# Changes to a minibinder against the flagellar secretion chaperone FliS

The target was FliS from Gammaproteobacteria: MSQFISSGRSNRYSTMQVANMYNYDALNEYQQIDIQSKVSNSTPHSLVSMLLQGVLDKLAKASGAIQRKDIAERGQAISESIRIIDNLRASLDLVSGGTIATGLASLYDYMERRLVEANAQSNEQIVEEVVTLINEIKSAWDTISTKQPQ

The starting binder was: MKEEVKEEIKKIFEKAREKLLEKLKDNPKYRGKVNYIFDKLIKELEEFKDDSDLEEFNFFLLARVLYRIGKHLKGPELERVIDYIYENFQ

Here is the predicted structure of the unmutated complex.
């Protein structure tokens, strides 16, 4: 139930403005069981940053599993990363329309499909491709939350 | 959005366009697709009238990520990404 969204992201950006881009209800439902103590003390910015880091952590586990030929761990780690990415994508669809939102959503969709392929082929290079994309998104996100001027 | 910020974002989009065009120069159909994508992004940027910090962030984020895609992805990977974005912009 909590994972289902009736359907549908100073001069610094405020925590509330960024939260509206990324639907906090969808993100919180995904994280609710595993991060309760973290969420109770987290800002909306830190929650999204933790989700992006969670993707990176799961993909690092997937890479290690591929190297060890551990099919079960590979599948679990990749599946978990896809679920996080899908929640991030769904949050964008709820915040705004237009070409920019479509472009960002397209990148998340691309990454999910590449990760399905990485799992099917046990292909660490595809995992590394997605890690690169997530790092760029997280770097830009973290810059806004800590140092964005006007 | 201030004009200074629009110009900064436009410069990043143009750098991303140049990188992608160079990386995909051996397959001429991608020149049209890349230019279509960036023309549409820059048009939306230029026509943006609101003073929304969130949308300003979205423009910076996408511009930076597209530039990094051009730097780090191989040609076949870039073709797949460009095809996917292009289809969704249709």
């Amino acid at each position: 139930m909590s994972q289902f969204i009736s359907s549908g992201r100073s001069n610094r950006y405020s925590t509330m403005q960024v939260a509206n881009m990324y639907n906090y209800d969808a993100l919180n439902e995904y994280q609710q069981i595993d991060i309760q103590s973290k969420v109770s003390n987290s800002t909306p910015h830190s929650l999204v940053s933790m989700l992006l880091q969670g993707v990176l952590d799961k993909l690092a586990k997937a890479s290690g599993a591929i190297q060890r030929k551990d099919i079960a761990e590979r599948g679990q780690a990749i599946s978990e990363s896809i679920r996080i990415i899908d929640n991030l994508r769904a949050s964008l669809d709820l915040v705004s329309g237009g070409t920019i939102a479509t472009g960002l959503a397209s990148l998340y969709d691309y990454m999910e499909r590449r990760l399905v392929e990485a799992n099917a082929q046990s292909n660490e290079q595809i995992v590394e491709e997605v890690v690169t994309l997530i790092n760029e998104i997280k770097s830009a996100w973290d810059t806004i939350s800590t140092k964005q001027p006007q | 959005m201030k004009e200074e910020v629009k110009e900064e974002i436009k410069k990043i989009f143009e750098k991303a366009r140049e990188k992608l065009l160079e990386k995909l120069k051996d397959n001429p159909k991608y020149r049209g697709k890349v230019n279509y994508i960036f023309d549409k992004l820059i048009k939306e940027l230029e026509e943006f009238k609101d003073d929304s910090d969130l949308e300003e962030f979205n423009f910076f984020l996408l511009a930076r990520v597209l530039y990094r895609i051009g730097k780090h992805l191989k040609g076949p990977e870039l073709e797949r990404v460009i095809d996917y974005i292009y289809e969704n912009f249709q």

All structures and binding outcomes here are computed predictions, and none was measured in an experiment.

## Binder helix 4 and its neighbors

The first mutant, with leucine in place of Arg80 on binder helix 4, ranked far lower than the starting design. The arginine had sat near the like charge of target Arg114, but leucine found no steady partner and the binder shifted. Removing an apparent repulsion was not enough, and the contacts left the size of the loss unexplained.

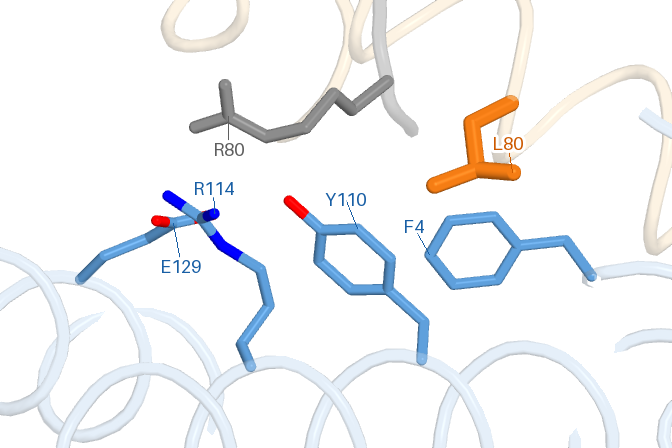
Leucine in place of binder Arg80 near target Tyr110, Arg114 and Glu129, with the old side chain gray, the new one orange and target residues blue. These views use one predicted model apiece and draw its polar contacts as dashes; the text goes by what most predictions agree on, which may be fewer bonds.

Asparagine in place of Leu62, asparagine in place of His72 and glutamate in place of Arg80 were together computed to be highly unfavorable. On helix 3, Leu62 had covered target Ile100, Gly103 and Leu104, whereas the polar asparagine reached only Ile100. Position 72 lost its faint touch on target Thr132. Glu80 formed a salt bridge with target Arg113, but binder Tyr84 lost its hydrogen bond to that residue as the pose moved.

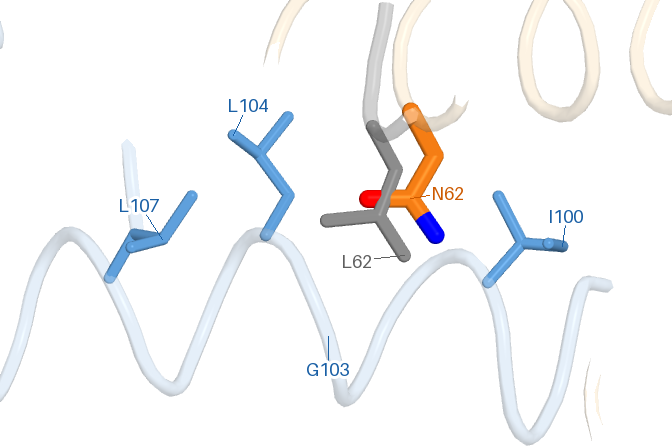
Asparagine in place of binder Leu62, with target Ile100, Gly103, Leu104 and Leu107.

With proline in place of Phe13, the binder ranked far worse. This helix 1 residue had only grazed target Ile100, yet the mutant could not be placed with confidence. Proline lacks the backbone hydrogen that a helix needs, so it may have disturbed the binder's own fold.

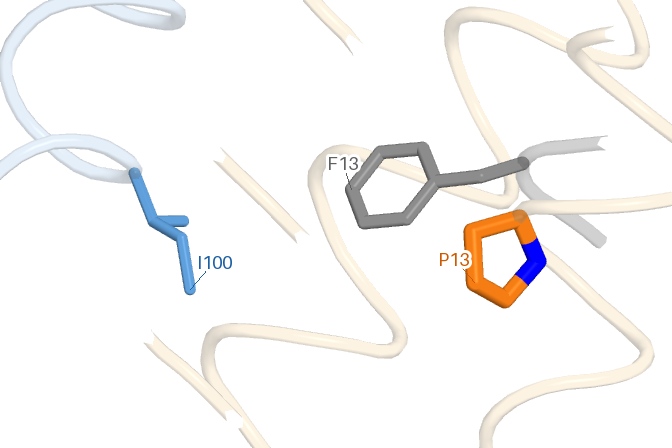
Proline in place of binder Phe13, with target Ile100.

A mutant with glycine in place of Asp53, glutamine in place of Glu55 and lysine in place of Tyr84 ranked lower. Gly53 remained marginal, and Gln55 hydrogen-bonded to the backbone of target Ser96. Lys84 paired with target Asp109 but put a positive charge beside target Arg113, where tyrosine had made a hydrogen bond. The binder shifted, and its Leu61 and Leu62 left target Leu104, possibly outweighing the new polar contacts.

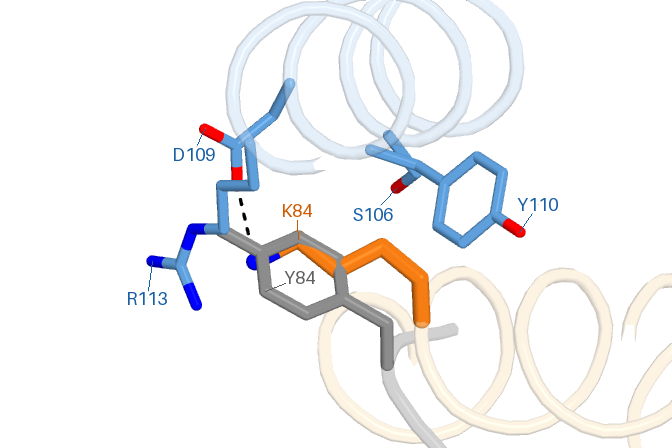
Lysine in place of binder Tyr84, with target Ser106, Asp109, Tyr110 and Arg113.

Valine in place of Arg68, combined with phenylalanine in place of Tyr84, was predicted to weaken binding greatly. No reliable arrangement of the complex emerged. The changes removed the charge that had paired with target Glu136 and the hydroxyl available to target Arg113, and either loss could have mattered.

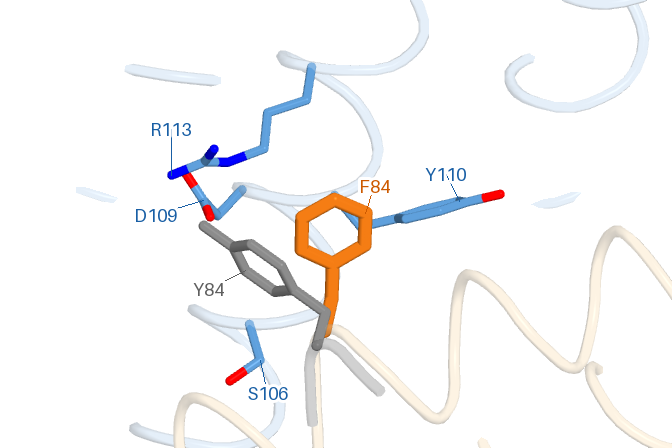
Phenylalanine in place of binder Tyr84, with target Ser106, Asp109, Tyr110 and Arg113.

## The hydrophobic face of binder helix 3

Methionine in place of Lys2 and valine in place of Leu54 left the ranking about the same. Position 2 had no lasting contact with either side chain. The shorter Val54 gave up leucine's packing against target Gln17 and Met21, suggesting that this edge contributed little in the starting design.

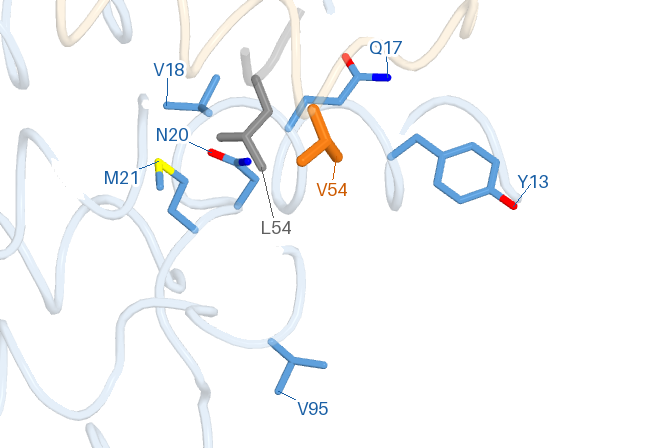
Valine in place of binder Leu54, with target Tyr13, Gln17, Met21 and Val95.

The mutant with methionine in place of Leu62 and serine in place of Tyr84 also ranked about level, and was not kept. Methionine preserved the packing on target Ile100, Gly103 and Leu104. Serine hydrogen-bonded to target Arg113 and the backbone of Ser106, while binder Ile85 and Asn88 settled against that serine. A small hydroxyl side chain apparently could stand in for the ring.

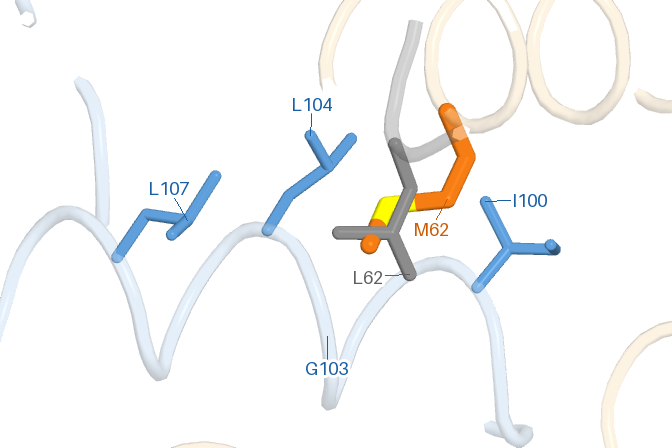
Methionine in place of binder Leu62, with target Ile100, Gly103, Leu104 and Leu107.

Arginine in place of Glu44, aspartate in place of Asn58 and glutamate in place of Leu61 together ranked far lower. On helix 2, Arg44 lost glutamate's hydrogen bonds to target Thr99. Asp58 only brushed target Ile100 and Leu104, and the pose shifted. Glu61 hydrogen-bonded to the backbone of target Trp141, but brought a charge among Leu104, Ala140 and Trp141, probably a costly place to shed water.

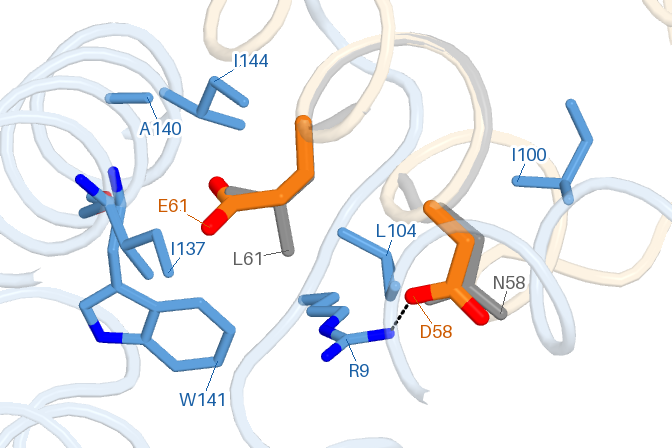
Glutamate in place of binder Leu61 and aspartate in place of Asn58 near target Ile100, Leu104, Ala140 and Trp141, with the old binder laid onto the new pose.

## The polar flanks on binder helices 2 and 4

Lysine in place of Glu44 with aspartate in place of Glu55 was computed to be unfavorable. Glu44 had lain against target Gly98 and Thr99, hydrogen-bonding to the threonine's side chain and backbone. Lysine, which cannot accept such bonds, scarcely reached Thr99, and binder Leu41 lost it too. Asp55 gave up a faint contact with target Ser96.

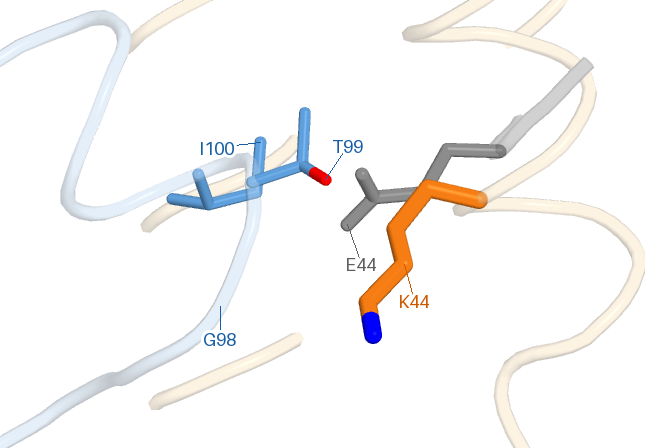
Lysine in place of binder Glu44, with target Gly98, Thr99 and Ile100.

Tyrosine in place of Arg80 ranked far worse than the best design so far, still the starting sequence. The mutant had no dependable pose. Like leucine, tyrosine removed the positive charge next to target Arg114, which suggested that arginine did something useful that its starting contacts did not reveal.

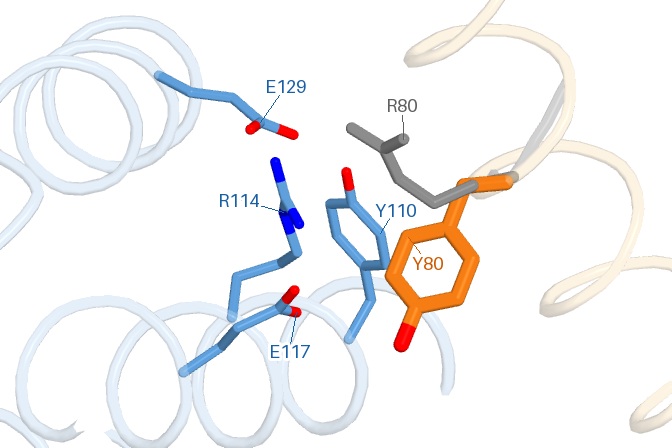
Tyrosine in place of binder Arg80, with target Tyr110, Arg114, Glu117 and Glu129.

Putting threonine in place of Asp53, serine in place of Lys74 and glutamine in place of Arg80 was predicted to weaken binding sharply. The placement of the binder was again uncertain. Asp53 had only skimmed target Tyr13 and Gln17, and Lys74, in a loop, had no steady partner. Earlier results made losing Arg80 the likeliest cause, though this mutant did not isolate it.

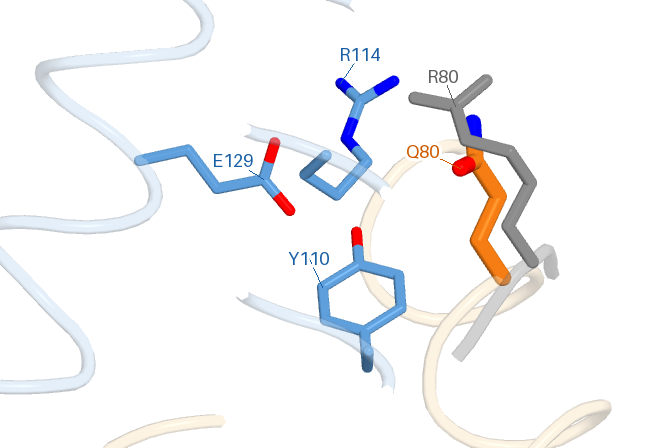
Glutamine in place of binder Arg80, with target Tyr110, Arg114 and Glu129.

On its own, lysine in place of Glu44 ranked far lower. It packed on target Thr99 without the hydrogen bonds, the binder moved, and its Leu41 again lost Thr99. This pointed to glutamate as an anchor for helix 2. The contacts did not explain why the loss had been milder alongside Asp55.

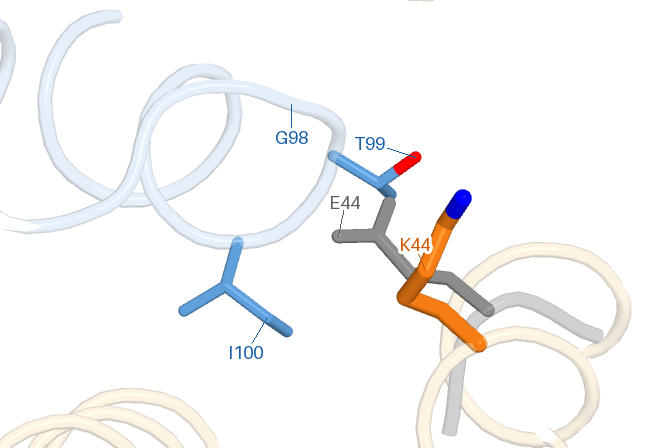
Lysine in place of binder Glu44 as a single change, with target Gly98, Thr99 and Ile100.

## The patches around target Val95 and Glu129

Arginine in place of Lys40 and tyrosine in place of Asn58 ranked higher, and this mutant became the best design so far. Arg40 packed on target Thr99 as lysine had. Where asparagine had touched target Ile100 and Leu104, the tyrosine ring reached Leu92, Val95, Leu104 and Trp141. The pose shifted, bringing binder Leu54 onto target Leu94 and Glu55 into a hydrogen bond with the Ser96 backbone. Filling this hydrophobic patch was the more plausible source of the gain, although the changes were not tried separately.

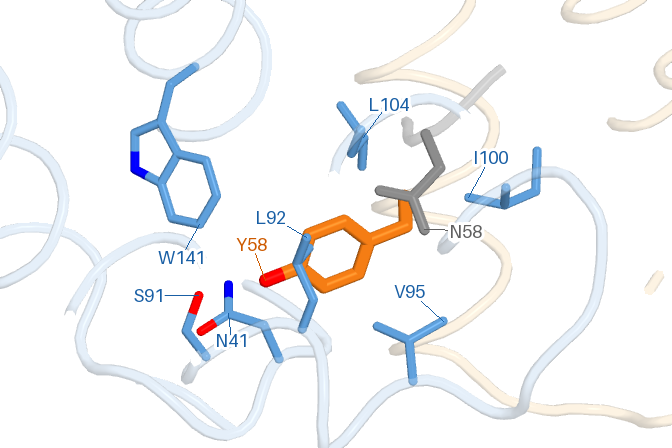
Tyrosine in place of binder Asn58, with target Leu92, Val95, Leu104 and Trp141.

Proline in place of Glu77 was predicted to strengthen binding further and was carried forward. The glutamate had pressed a negative charge against target Glu129, and proline kept the packing without the repulsion. Binder Val81 gained contact with target Leu133, and Arg68 with Ser139. Proline probably also fitted here because the position lay near the start of helix 4, where its missing backbone hydrogen matters little.

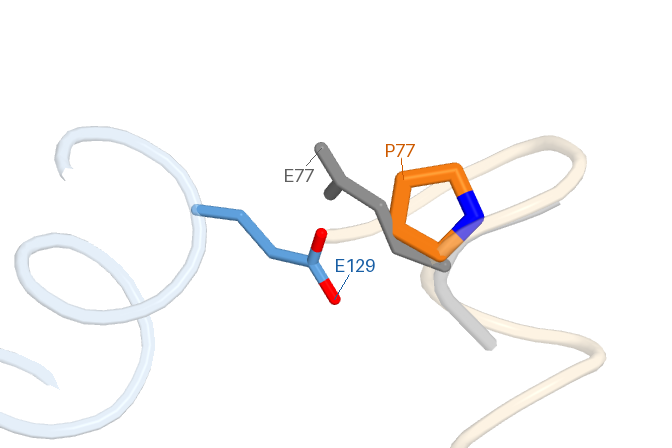
Proline in place of binder Glu77, with target Glu129.

## Along binder helix 3

Alanine in place of Glu44, arginine in place of Glu55 and isoleucine in place of Arg64 ranked worse than the best design so far. Ala44 touched target Thr99 without hydrogen-bonding, and binder Arg40 lost that contact. Arg55 bonded to the backbone of target Val95 and Ser96 but gave up glutamate's packing there. Ile64 traded target Thr143 for Ala140 while keeping Ile144. The result fitted the earlier losses at position 44, without ruling out the other changes.

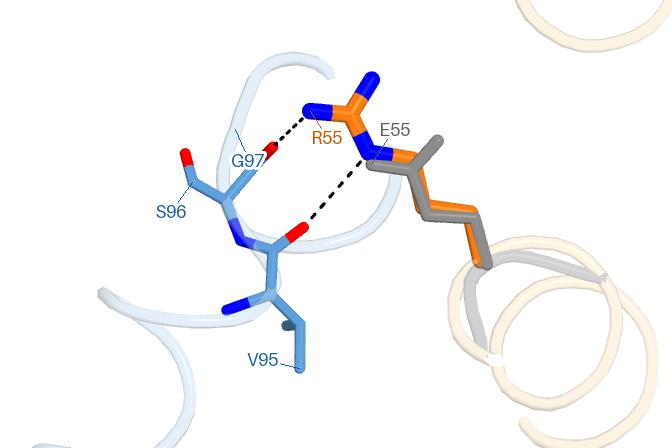
Arginine in place of binder Glu55 near target Val95, Ser96 and Gly97, with the old binder laid onto the new pose.

Methionine in place of Leu61 plus arginine in place of Leu73 was computed to be very unfavorable. Met61 retained target Leu104, Ala140 and Trp141 but lost Ile144. In the loop after helix 3, Leu73 had rested on target Leu133, whereas arginine found no stable partner. The pose moved, and a new salt bridge from binder Arg80 to target Glu117 apparently did not make up for the lost packing.

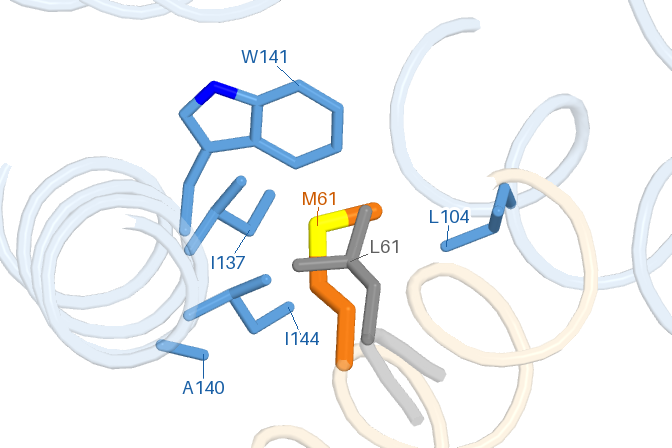
Methionine in place of binder Leu61, with target Leu104, Ile137, Ala140, Trp141 and Ile144.

With histidine in place of Arg68, the design ranked far lower. Arginine had lain along target Glu136, Ser139 and Ala140 and formed a salt bridge with Glu136. The shorter, mostly neutral histidine only packed on Glu136. Both reach and charge seemed to matter, consistent with the earlier mutant carrying valine here.

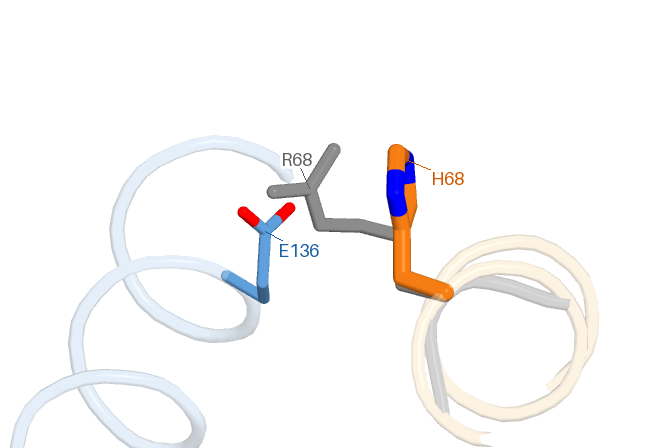
Histidine in place of binder Arg68 near target Glu136, with the old binder laid onto the new pose.

A mutant with tyrosine in place of Arg64, arginine in place of His72 and serine in place of Tyr84 ranked better and became the best design so far. Tyr64 kept target Thr143 and Ile144 and added Ala140 and Phe4, while binder Ile12 and Lys15 also met Phe4 near the target's N terminus. Arg72 turned histidine's hydrogen bond with target Glu136 into a salt bridge and packed on Thr132. Ser84 kept the bond to target Arg113 and added one to the Ser106 backbone. Serine had earlier been part of a neutral mutant, so the other changes may have contributed more.

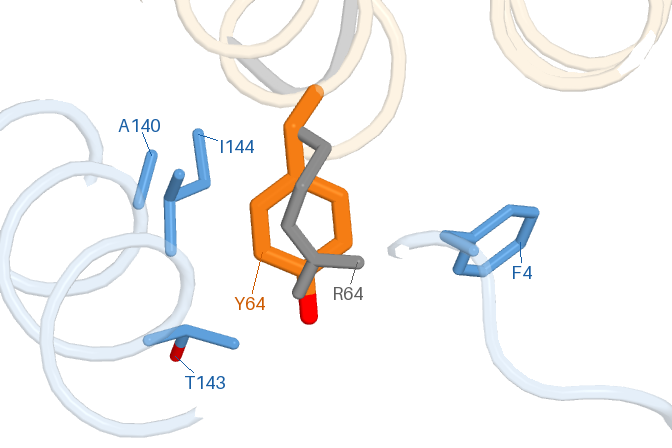
Tyrosine in place of binder Arg64 near target Phe4, Ala140, Thr143 and Ile144, with the old binder laid onto the new pose.

Glutamate in place of Tyr58 with tyrosine in place of Val65 was predicted to weaken binding severely. The complex could not be modelled with confidence. Tyr58 had packed among target Met21, Val95, Leu104 and Trp141 and hydrogen-bonded to Tyr22, while Val65 had rested on target Ile137. A charge in the first site or crowding in the second could each have been responsible.

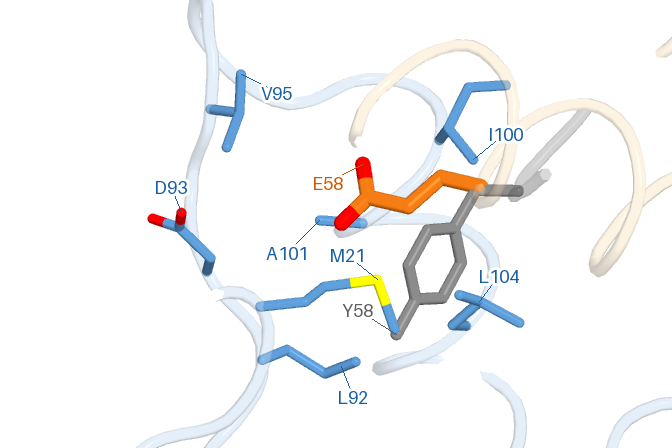
Glutamate in place of binder Tyr58, with target Met21, Leu92, Val95, Ile100 and Leu104.

## The resulting interface

The best design overall carried Arg40, Tyr58, Tyr64, Arg72, Pro77 and Ser84. It ranked far higher than the start, with a confidently predicted interface.

Its sequence was: MKEEVKEEIKKIFEKAREKLLEKLKDNPKYRGKVNYIFDRLIKELEEFKDDSDLEEFYFFLLAYVLYRIGKRLKGPPLERVIDSIYENFQ

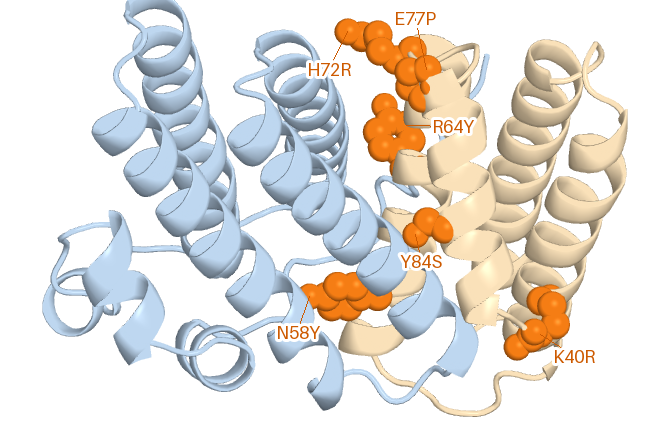
The whole final complex, with the target pale blue, the binder pale orange and side chains that differ from the start as orange spheres.

The predictions favored a hydrophobic face on binder helix 3, with Phe57, Leu61, Leu62, Val65 and Ile69 covering target Ile100, Leu104, Leu107, Leu133, Ile137, Trp141 and Ile144. Tyrosines extended that face, at position 58 toward target Val95 and at 64 toward Phe4, though both arrived with other changes. Methionine appeared acceptable at binder position 62.

Around this core, the predictions favored specific polar partners on the binder: Glu44 to hydrogen-bond with target Thr99, Arg68 and probably Arg72 to pair with target Glu136, and serine or tyrosine at 84 to bond with target Arg113. Opposite target Glu129, neutral proline at 77 was preferred to glutamate. Binder Arg80 ended up bonded to target Tyr110 and Glu129, and every mutant that replaced it ranked far lower despite its closeness to target Arg114.

The predictions argued against replacing binder Glu44, Arg68 or Arg80, and against proline within helix 1. Less directly, since those mutants held several changes, they disfavored acidic residues at 58 or 61, a small polar one at 62, a bulky ring at 65 and a charge at 73.